The starting design is a helical minibinder of 94 residues that lies along the helices of hemolysin XhlA from Bacillaceae.

Target sequence: MINIDVLEEKVKRLEEDMDKIKKEVSMLLIKKETMIYKLDQIQKQLDEIQTSVNRDSGWRGFLIDFIKAAAQIAALVAAGKFIF

Starting design: SELKELLKQFREEIKNSPDPEKVEILMAIRSLKIFVSQLKEAVENGSIEEMIKSVEEYIEFLKEFRKIALNKEIVDYLIEDEEKLLEVFKKLAS

The predicted pose of the binder on its target:
Amino acid sequence: MINIDVLEEKVKRLEEDMDKIKKEVSMLLIKKETMIYKLDQIQKQLDEIQTSVNRDSGWRGFLIDFIKAAAQIAALVAAGKFIF
Amino acid sequence: SELKELLKQFREEIKNSPDPEKVEILMAIRSLKIFVSQLKEAVENGSIEEMIKSVEEYIEFLKEFRKIALNKEIVDYLIEDEEKLLEVFKKLAS
């Protein structure tokens, strides 16, 4: 005959483990969504730079903005080590 | 690949352009847009292998782009930066 008190303790430990896993999964999902959001923002920035260069609207200054976008991508990719 | 097609377009357009510096920066911008799109897809899929492949393809593009580019120093900076990132990702995958 199984001791009901032992089963109740095992169920409580499983619930605690599940809560811990849920918190860890939630943190990973937030980091992933943040990276996707920042990549979307960089894509919009590149679209704006491209449009300005196509218009011949003082495009030489946009070289600096291009380097900044590349640096933001590099930083995001480096931060991705915490997602995988 | 989109990057290989872009490189073909760059080689053709820079030959005939009255403003080769403008062609170069437009091609660099388009290459970065393709790279960001590939990275976004890899993150959405949760695939470090896709991310490594995307970085490797971009490095290959930059090396070929450098052969044509007027401003090689900026391209060398980008190549060095991306090679550092590739090493980080390979450590995570191992």

Every structure and binding effect described here is computed, not measured. Binder helix 2 supplies most of the interface. Its Ile25, Ile29 and Leu32 gather around target Phe66, while its Lys22, Lys33 and Lys40 form salt bridges with target Asp56, Asp47 and Asp40. From helix 4, Leu78 also meets target Phe66 and Leu85 meets target Val77, and Met51 in helix 3 rests on target Phe84.

The first variant, Ile48Leu/Phe89Tyr, is predicted to bind better than the start. In helix 3, Leu48 settles against target Phe84, which isoleucine only grazed. In helix 4, Phe89 had no lasting contact, whereas Tyr89 lies against target Val77, Lys81 and Phe84 and hydrogen-bonds to the backbone of the first two. Either mutation could be responsible, and both enter the running best.

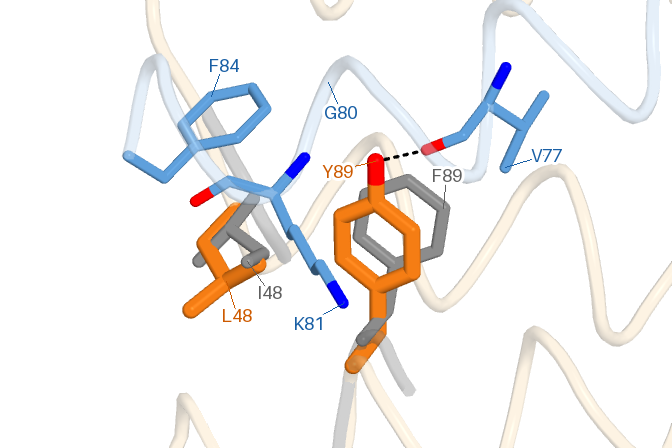
Phe89Tyr and Ile48Leu near target Val77, Lys81 and Phe84, with old side chains gray, new ones orange and target residues blue. Here and below, any dashes link polar atoms that lie close in one sampled model; only those that persist from model to model count as bonds in the text.

Leu32Phe/Leu78Ile is predicted to bind worse than the running best. Binder Leu32 fits among target Leu46, Phe66, Ala70 and Ile73, but phenylalanine keeps only Leu46, suggesting that the ring is too bulky for this hollow. Binder Ile78, branched nearer its backbone than leucine, also loses target Phe66.

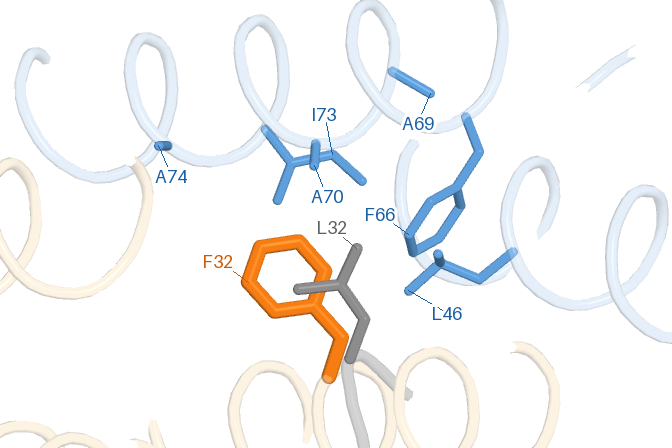
Leu32Phe among target Leu46, Phe66, Ala70 and Ile73.

In helix 2, Leu26Glu/Lys33Arg is predicted to be deleterious. Glu26 still touches target Val53, but sets a charge against a nonpolar side chain. Arg33 keeps the salt bridge to target Asp47 while losing lysine's hydrogen bonds to target Gln50 and the Gln43 backbone, so shape may matter here alongside charge.

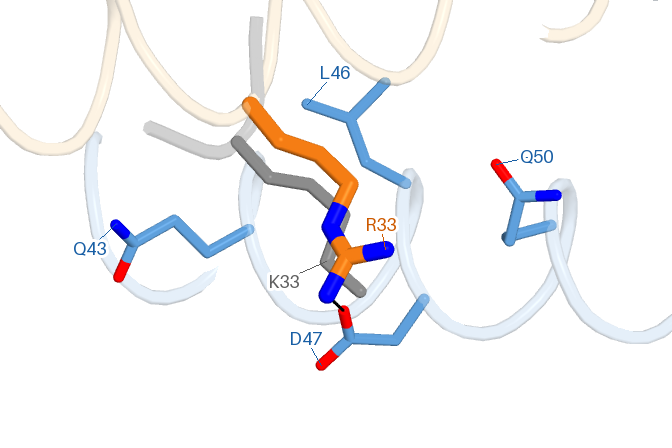
Lys33Arg beside target Gln43, Leu46, Asp47 and Gln50.

With Lys22Phe/Glu44Asp, the design is predicted to bind far worse. At opposite ends of helix 2, Lys22 lay against target Val53 and Asn54, while Glu44 touched target Ile36 and made a backbone hydrogen bond to target Lys32. The variant cannot be placed reliably on the target, so there are no new contacts to explain the drop.

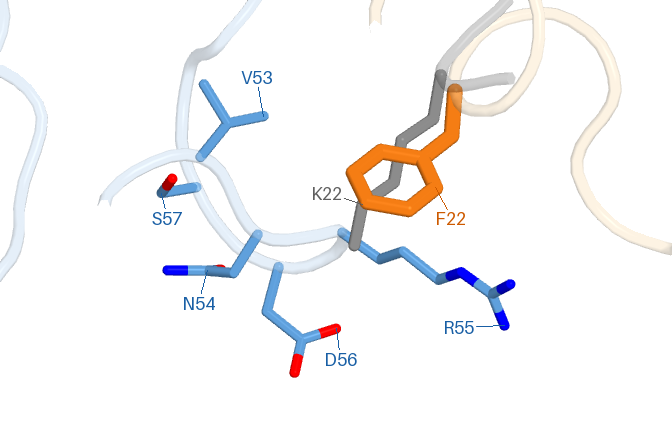
Lys22Phe near target Val53, Asn54 and Asp56.

Ile29Glu/Lys40Ala is predicted to bind worse, and it adopts a different pose. Binder Ile29 lay against target Ile49 and Gln50, whereas Glu29 sits by target Phe62, close to the like charge of Asp65. Binder Ala40 gives up target Ile36 and the salt bridge to Asp40. Either change might unseat helix 2.

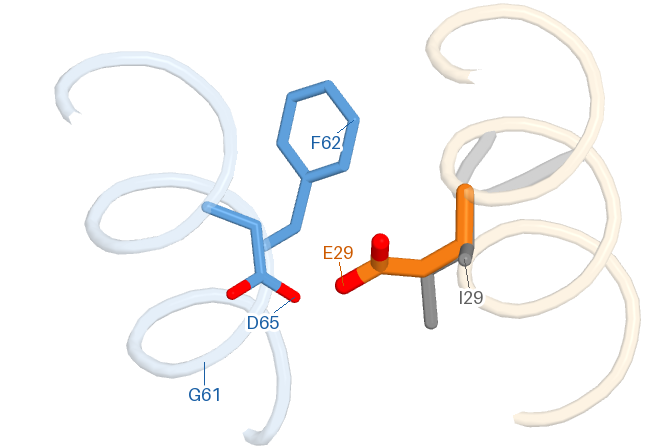
Ile29Glu near target Phe62 and Asp65, with the old binder laid onto the new pose.

The pair Lys40His/Tyr89Met is predicted to be deleterious. His40 touches target Ile36 and Leu39, but offers target Asp40 a hydrogen bond in place of a salt bridge. Met89 retains only target Val77 from the tyrosine's partners and makes no hydrogen bonds there. The two losses cannot be weighed separately.

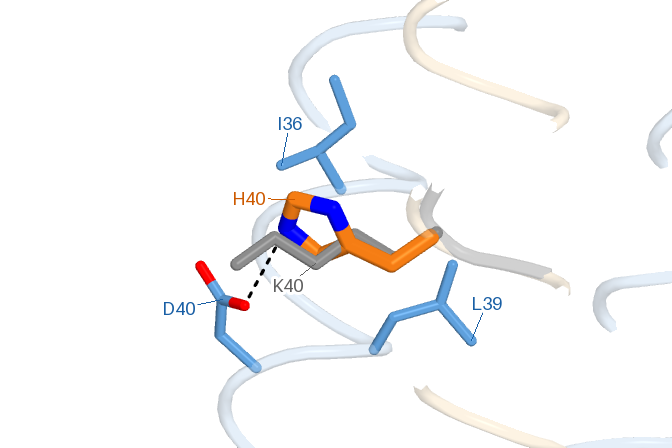
Lys40His beside target Ile36, Leu39 and Asp40.

Lys22Glu/Leu85Phe is predicted to be strongly deleterious. Glu22 leaves target Val53 and Asn54 for a salt bridge with Arg55. Binder Phe85 keeps target Ala74 and Ala78 but exchanges Val77 for Ala75, and binder Tyr89 loses target Phe84. The reversed charge and larger ring may draw the binder out of alignment.

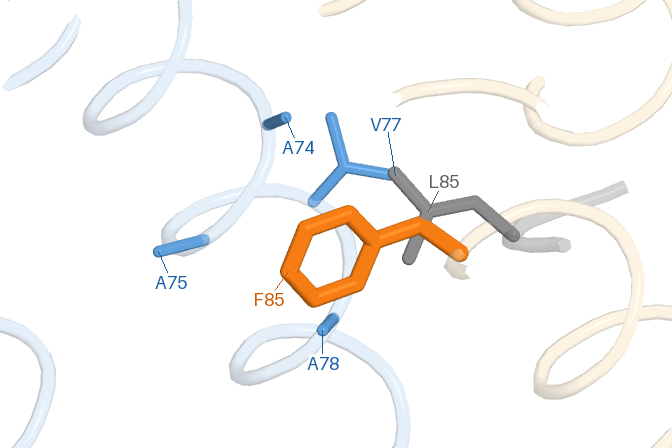
Leu85Phe among target Ala74, Ala75, Val77 and Ala78.

Met51Gln/Leu78Thr is predicted to bind worse. Binder Met51 and Leu78 rested on target Phe84 and Phe66 respectively, and their replacements only brush those rings. Polar side chains are probably poor cover for these aromatic surfaces, and threonine also has less reach than leucine.

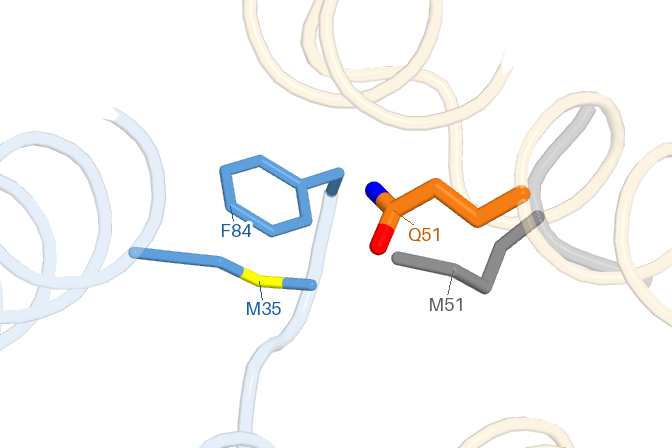
Met51Gln near target Met35 and Phe84.

For Asp19Gln/Tyr89Ile, the effect is predicted to be deleterious. Binder position 19, in a loop, hardly meets the target with either side chain. The clearer change is at Ile89, which keeps no stable contact where tyrosine engaged target Val77, Lys81 and Phe84, although that loss alone may not account for the result.

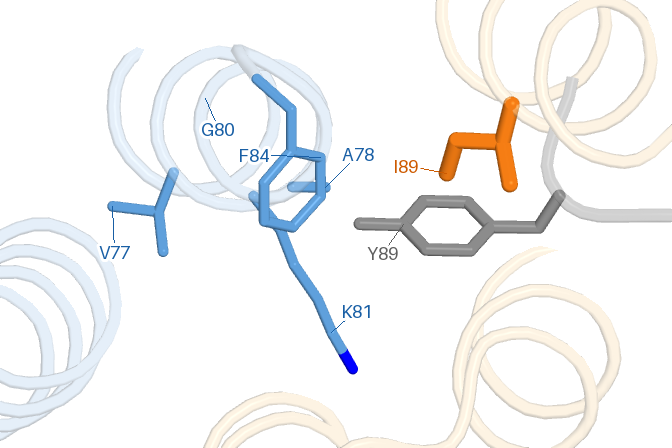
Tyr89Ile near target Val77, Lys81 and Phe84.

Lys22Glu/Leu92Ile is predicted to bind far worse. Glu22 again trades target Val53 and Asn54 for Arg55, while position 92, late in helix 4, moves from target Lys81 to Ile83. The pose shifts, and binder Leu48 and Met51 both lose target Phe84. The new salt bridge appears not to make up for the disturbed fit.

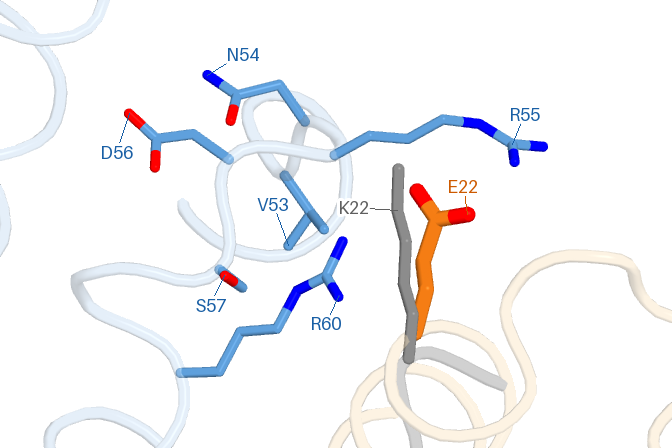
Lys22Glu beside target Val53, Asn54, Arg55 and Asp56.

In helix 2, Ile25Met/Ile29Val is predicted to be beneficial. Ile25 touched only target Leu63 in the running best, while the longer, flexible methionine also reaches Val53, Trp59 and Phe66. Binder Val29 keeps target Ile49 and Gln50 and adds Leu46 and Phe66. A long side chain one turn from a small one seems to fit this nonpolar patch more closely, and both mutations are carried forward.

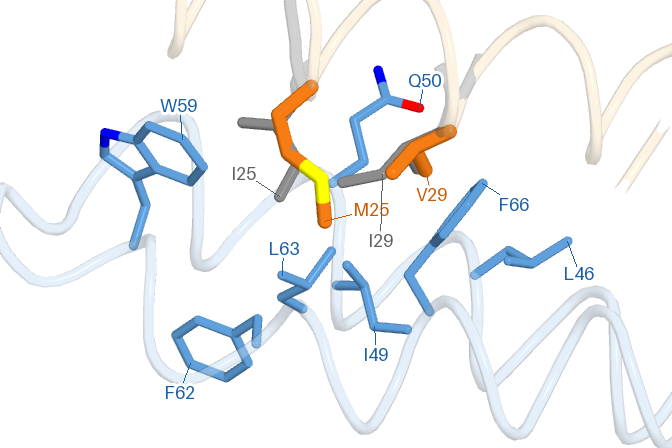
Ile25Met and Ile29Val among target Leu46, Ile49, Trp59, Leu63 and Phe66.

Leu39Ile/Asp81Phe is predicted to bind better. In helix 4, Asp81 had no persistent contact, whereas Phe81 covers target Ile67, Ala70 and Ala71, where the small alanines plausibly leave room for a ring. Binder Ile39 keeps target Val77 and adds target Leu39. The pair joins the running best, despite the loss of binder Glu21's salt bridge to target Arg60.

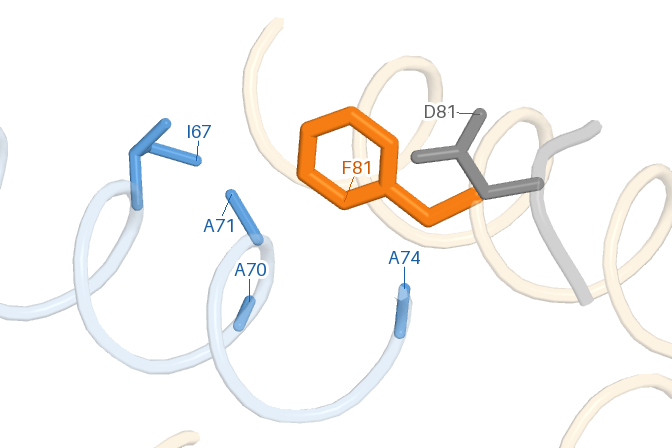
Asp81Phe beside target Ile67, Ala70, Ala71 and Ala74.

Arg30Leu/Leu78Ala is predicted to be deleterious. Position 30 in helix 2 only skims target Gln50, before and after. Binder Ala78 is too short to hold target Phe66 as leucine did, which makes it the likelier cause.

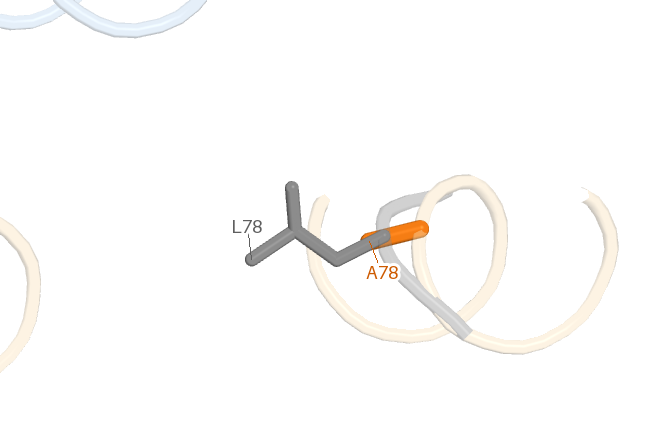
Leu78Ala, with the old binder laid onto the new pose.

With Tyr89Phe/Leu92Glu, the design is predicted to bind far worse. Lacking the hydroxyl, Phe89 still touches target Val77 and Lys81 but loses the hydrogen bonds to their backbone, along with the contact to Phe84. Binder Glu92 stays against target Lys81 and adds a salt bridge. Farther away, binder Val29 loses target Leu46 and Phe62, so the large drop may reflect more than the local changes.

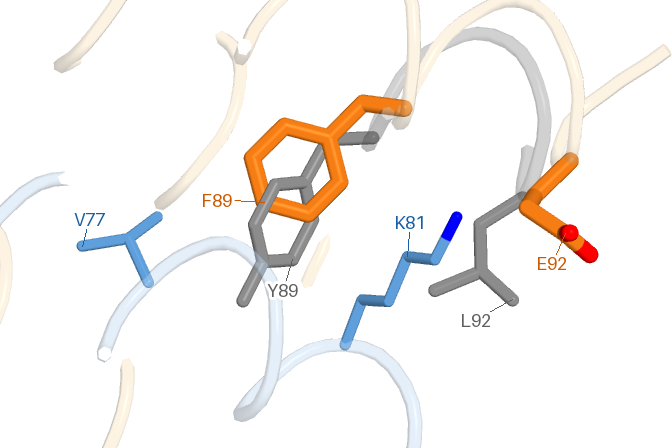
Tyr89Phe and Leu92Glu near target Val77 and Lys81, with the old binder laid onto the new pose.

Leu48Pro/Leu85Arg is predicted to be strongly deleterious. Binder Arg85 touches target Ala74 instead of Val77 and Ala78, bringing a charge to a nonpolar surface. Binder Pro48 still meets target Phe84, but proline lacks a backbone hydrogen-bond donor and may distort helix 3.

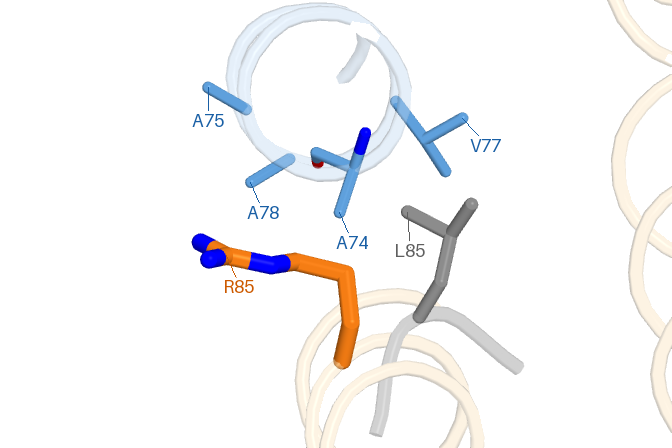
Leu85Arg near target Ala74, Val77 and Ala78.

Glu44Lys/Tyr89Lys is predicted to be roughly neutral, and the running best stays as it is. Lys44 preserves the contact with target Ile36 and the backbone hydrogen bond to target Lys32, neither of which needs a particular charge. Binder Lys89 loses all of the tyrosine's steady contacts. The contacts do not explain why this is tolerated, and compensation by Lys44 is possible but untested.

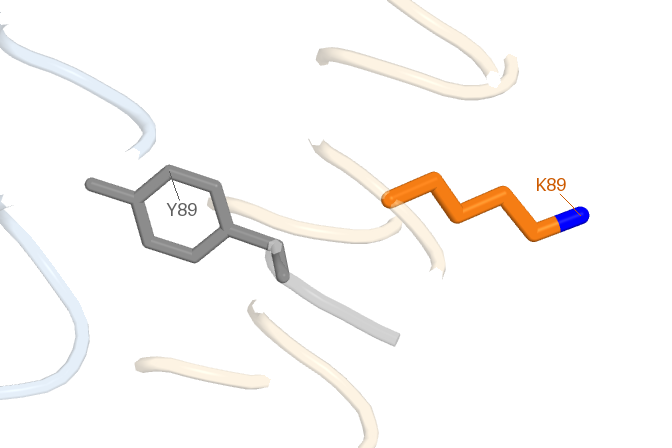
Tyr89Lys, with the old binder laid onto the new pose.

The variant Glu21Leu/Leu85Lys is predicted to bind worse. Early in helix 2, Leu21 rests on target Trp59, which glutamate only grazed. Binder Lys85, like arginine before it, leaves target Val77 and Ala78 for Ala74, again suggesting that this surface suits a charge poorly.

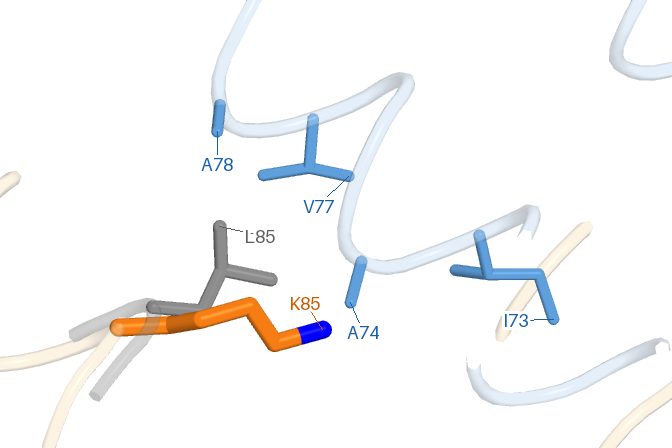
Leu85Lys near target Ile73, Ala74, Val77 and Ala78.

Glu21Asp/Leu78Ala is predicted to be deleterious. Asp21 comes against target Trp59 and hydrogen-bonds to it, but Ala78 scarcely reaches target Phe66. The lost leucine packing probably outweighs a polar contact at the edge of the interface.

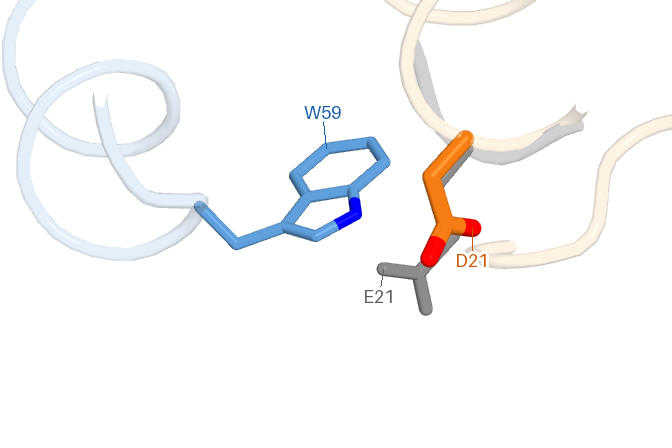
Glu21Asp beside target Trp59.

The overall best design is Ile25Met/Ile29Val/Leu39Ile/Ile48Leu/Asp81Phe/Phe89Tyr. It is predicted to bind far better than the start, and its interface is modelled with confidence.

Final design: SELKELLKQFREEIKNSPDPEKVEMLMAVRSLKIFVSQIKEAVENGSLEEMIKSVEEYIEFLKEFRKIALNKEIVDYLIEFEEKLLEVYKKLAS

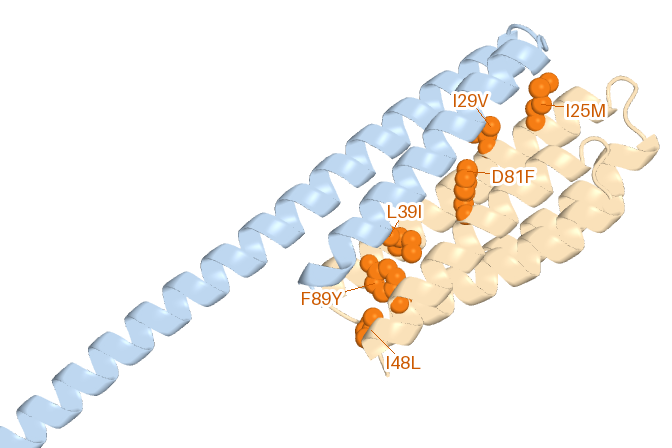
The whole final complex, with the target pale blue, the binder pale orange and the side chains that differ from the start as orange spheres.

The predictions favor a binder that covers the target's long nonpolar face with closely fitted side chains. Around target Leu46, Trp59, Phe62 and Phe66, that means a flexible methionine at binder position 25, a small valine at 29, and leucines at 32 and 78. Farther along, they favor binder Phe81 over target Ile67, Ala70 and Ala71, binder Ile39 and Leu85 on target Val77, and binder Leu48 and Met51 on target Phe84. Binder Tyr89 adds hydrogen bonds to the target backbone, though one neutral variant does without it. Among the binder's polar contacts, lysine is favored at 22, beside target Val53 and Asn54, and at 33 and 40, opposite target Asp47 and Asp40.

The predictions disfavor glutamate or phenylalanine at binder position 22, charges at 29 or 85, aromatic rings at 32 or 85, shorter or beta-branched side chains at 78, and proline at 48. New salt bridges from binder positions 22 and 92 appear only in variants predicted to bind far worse. Because every variant pairs two mutations, each positional preference is an inference, best supported where the pattern recurs, at binder Lys22, Leu78 and Leu85.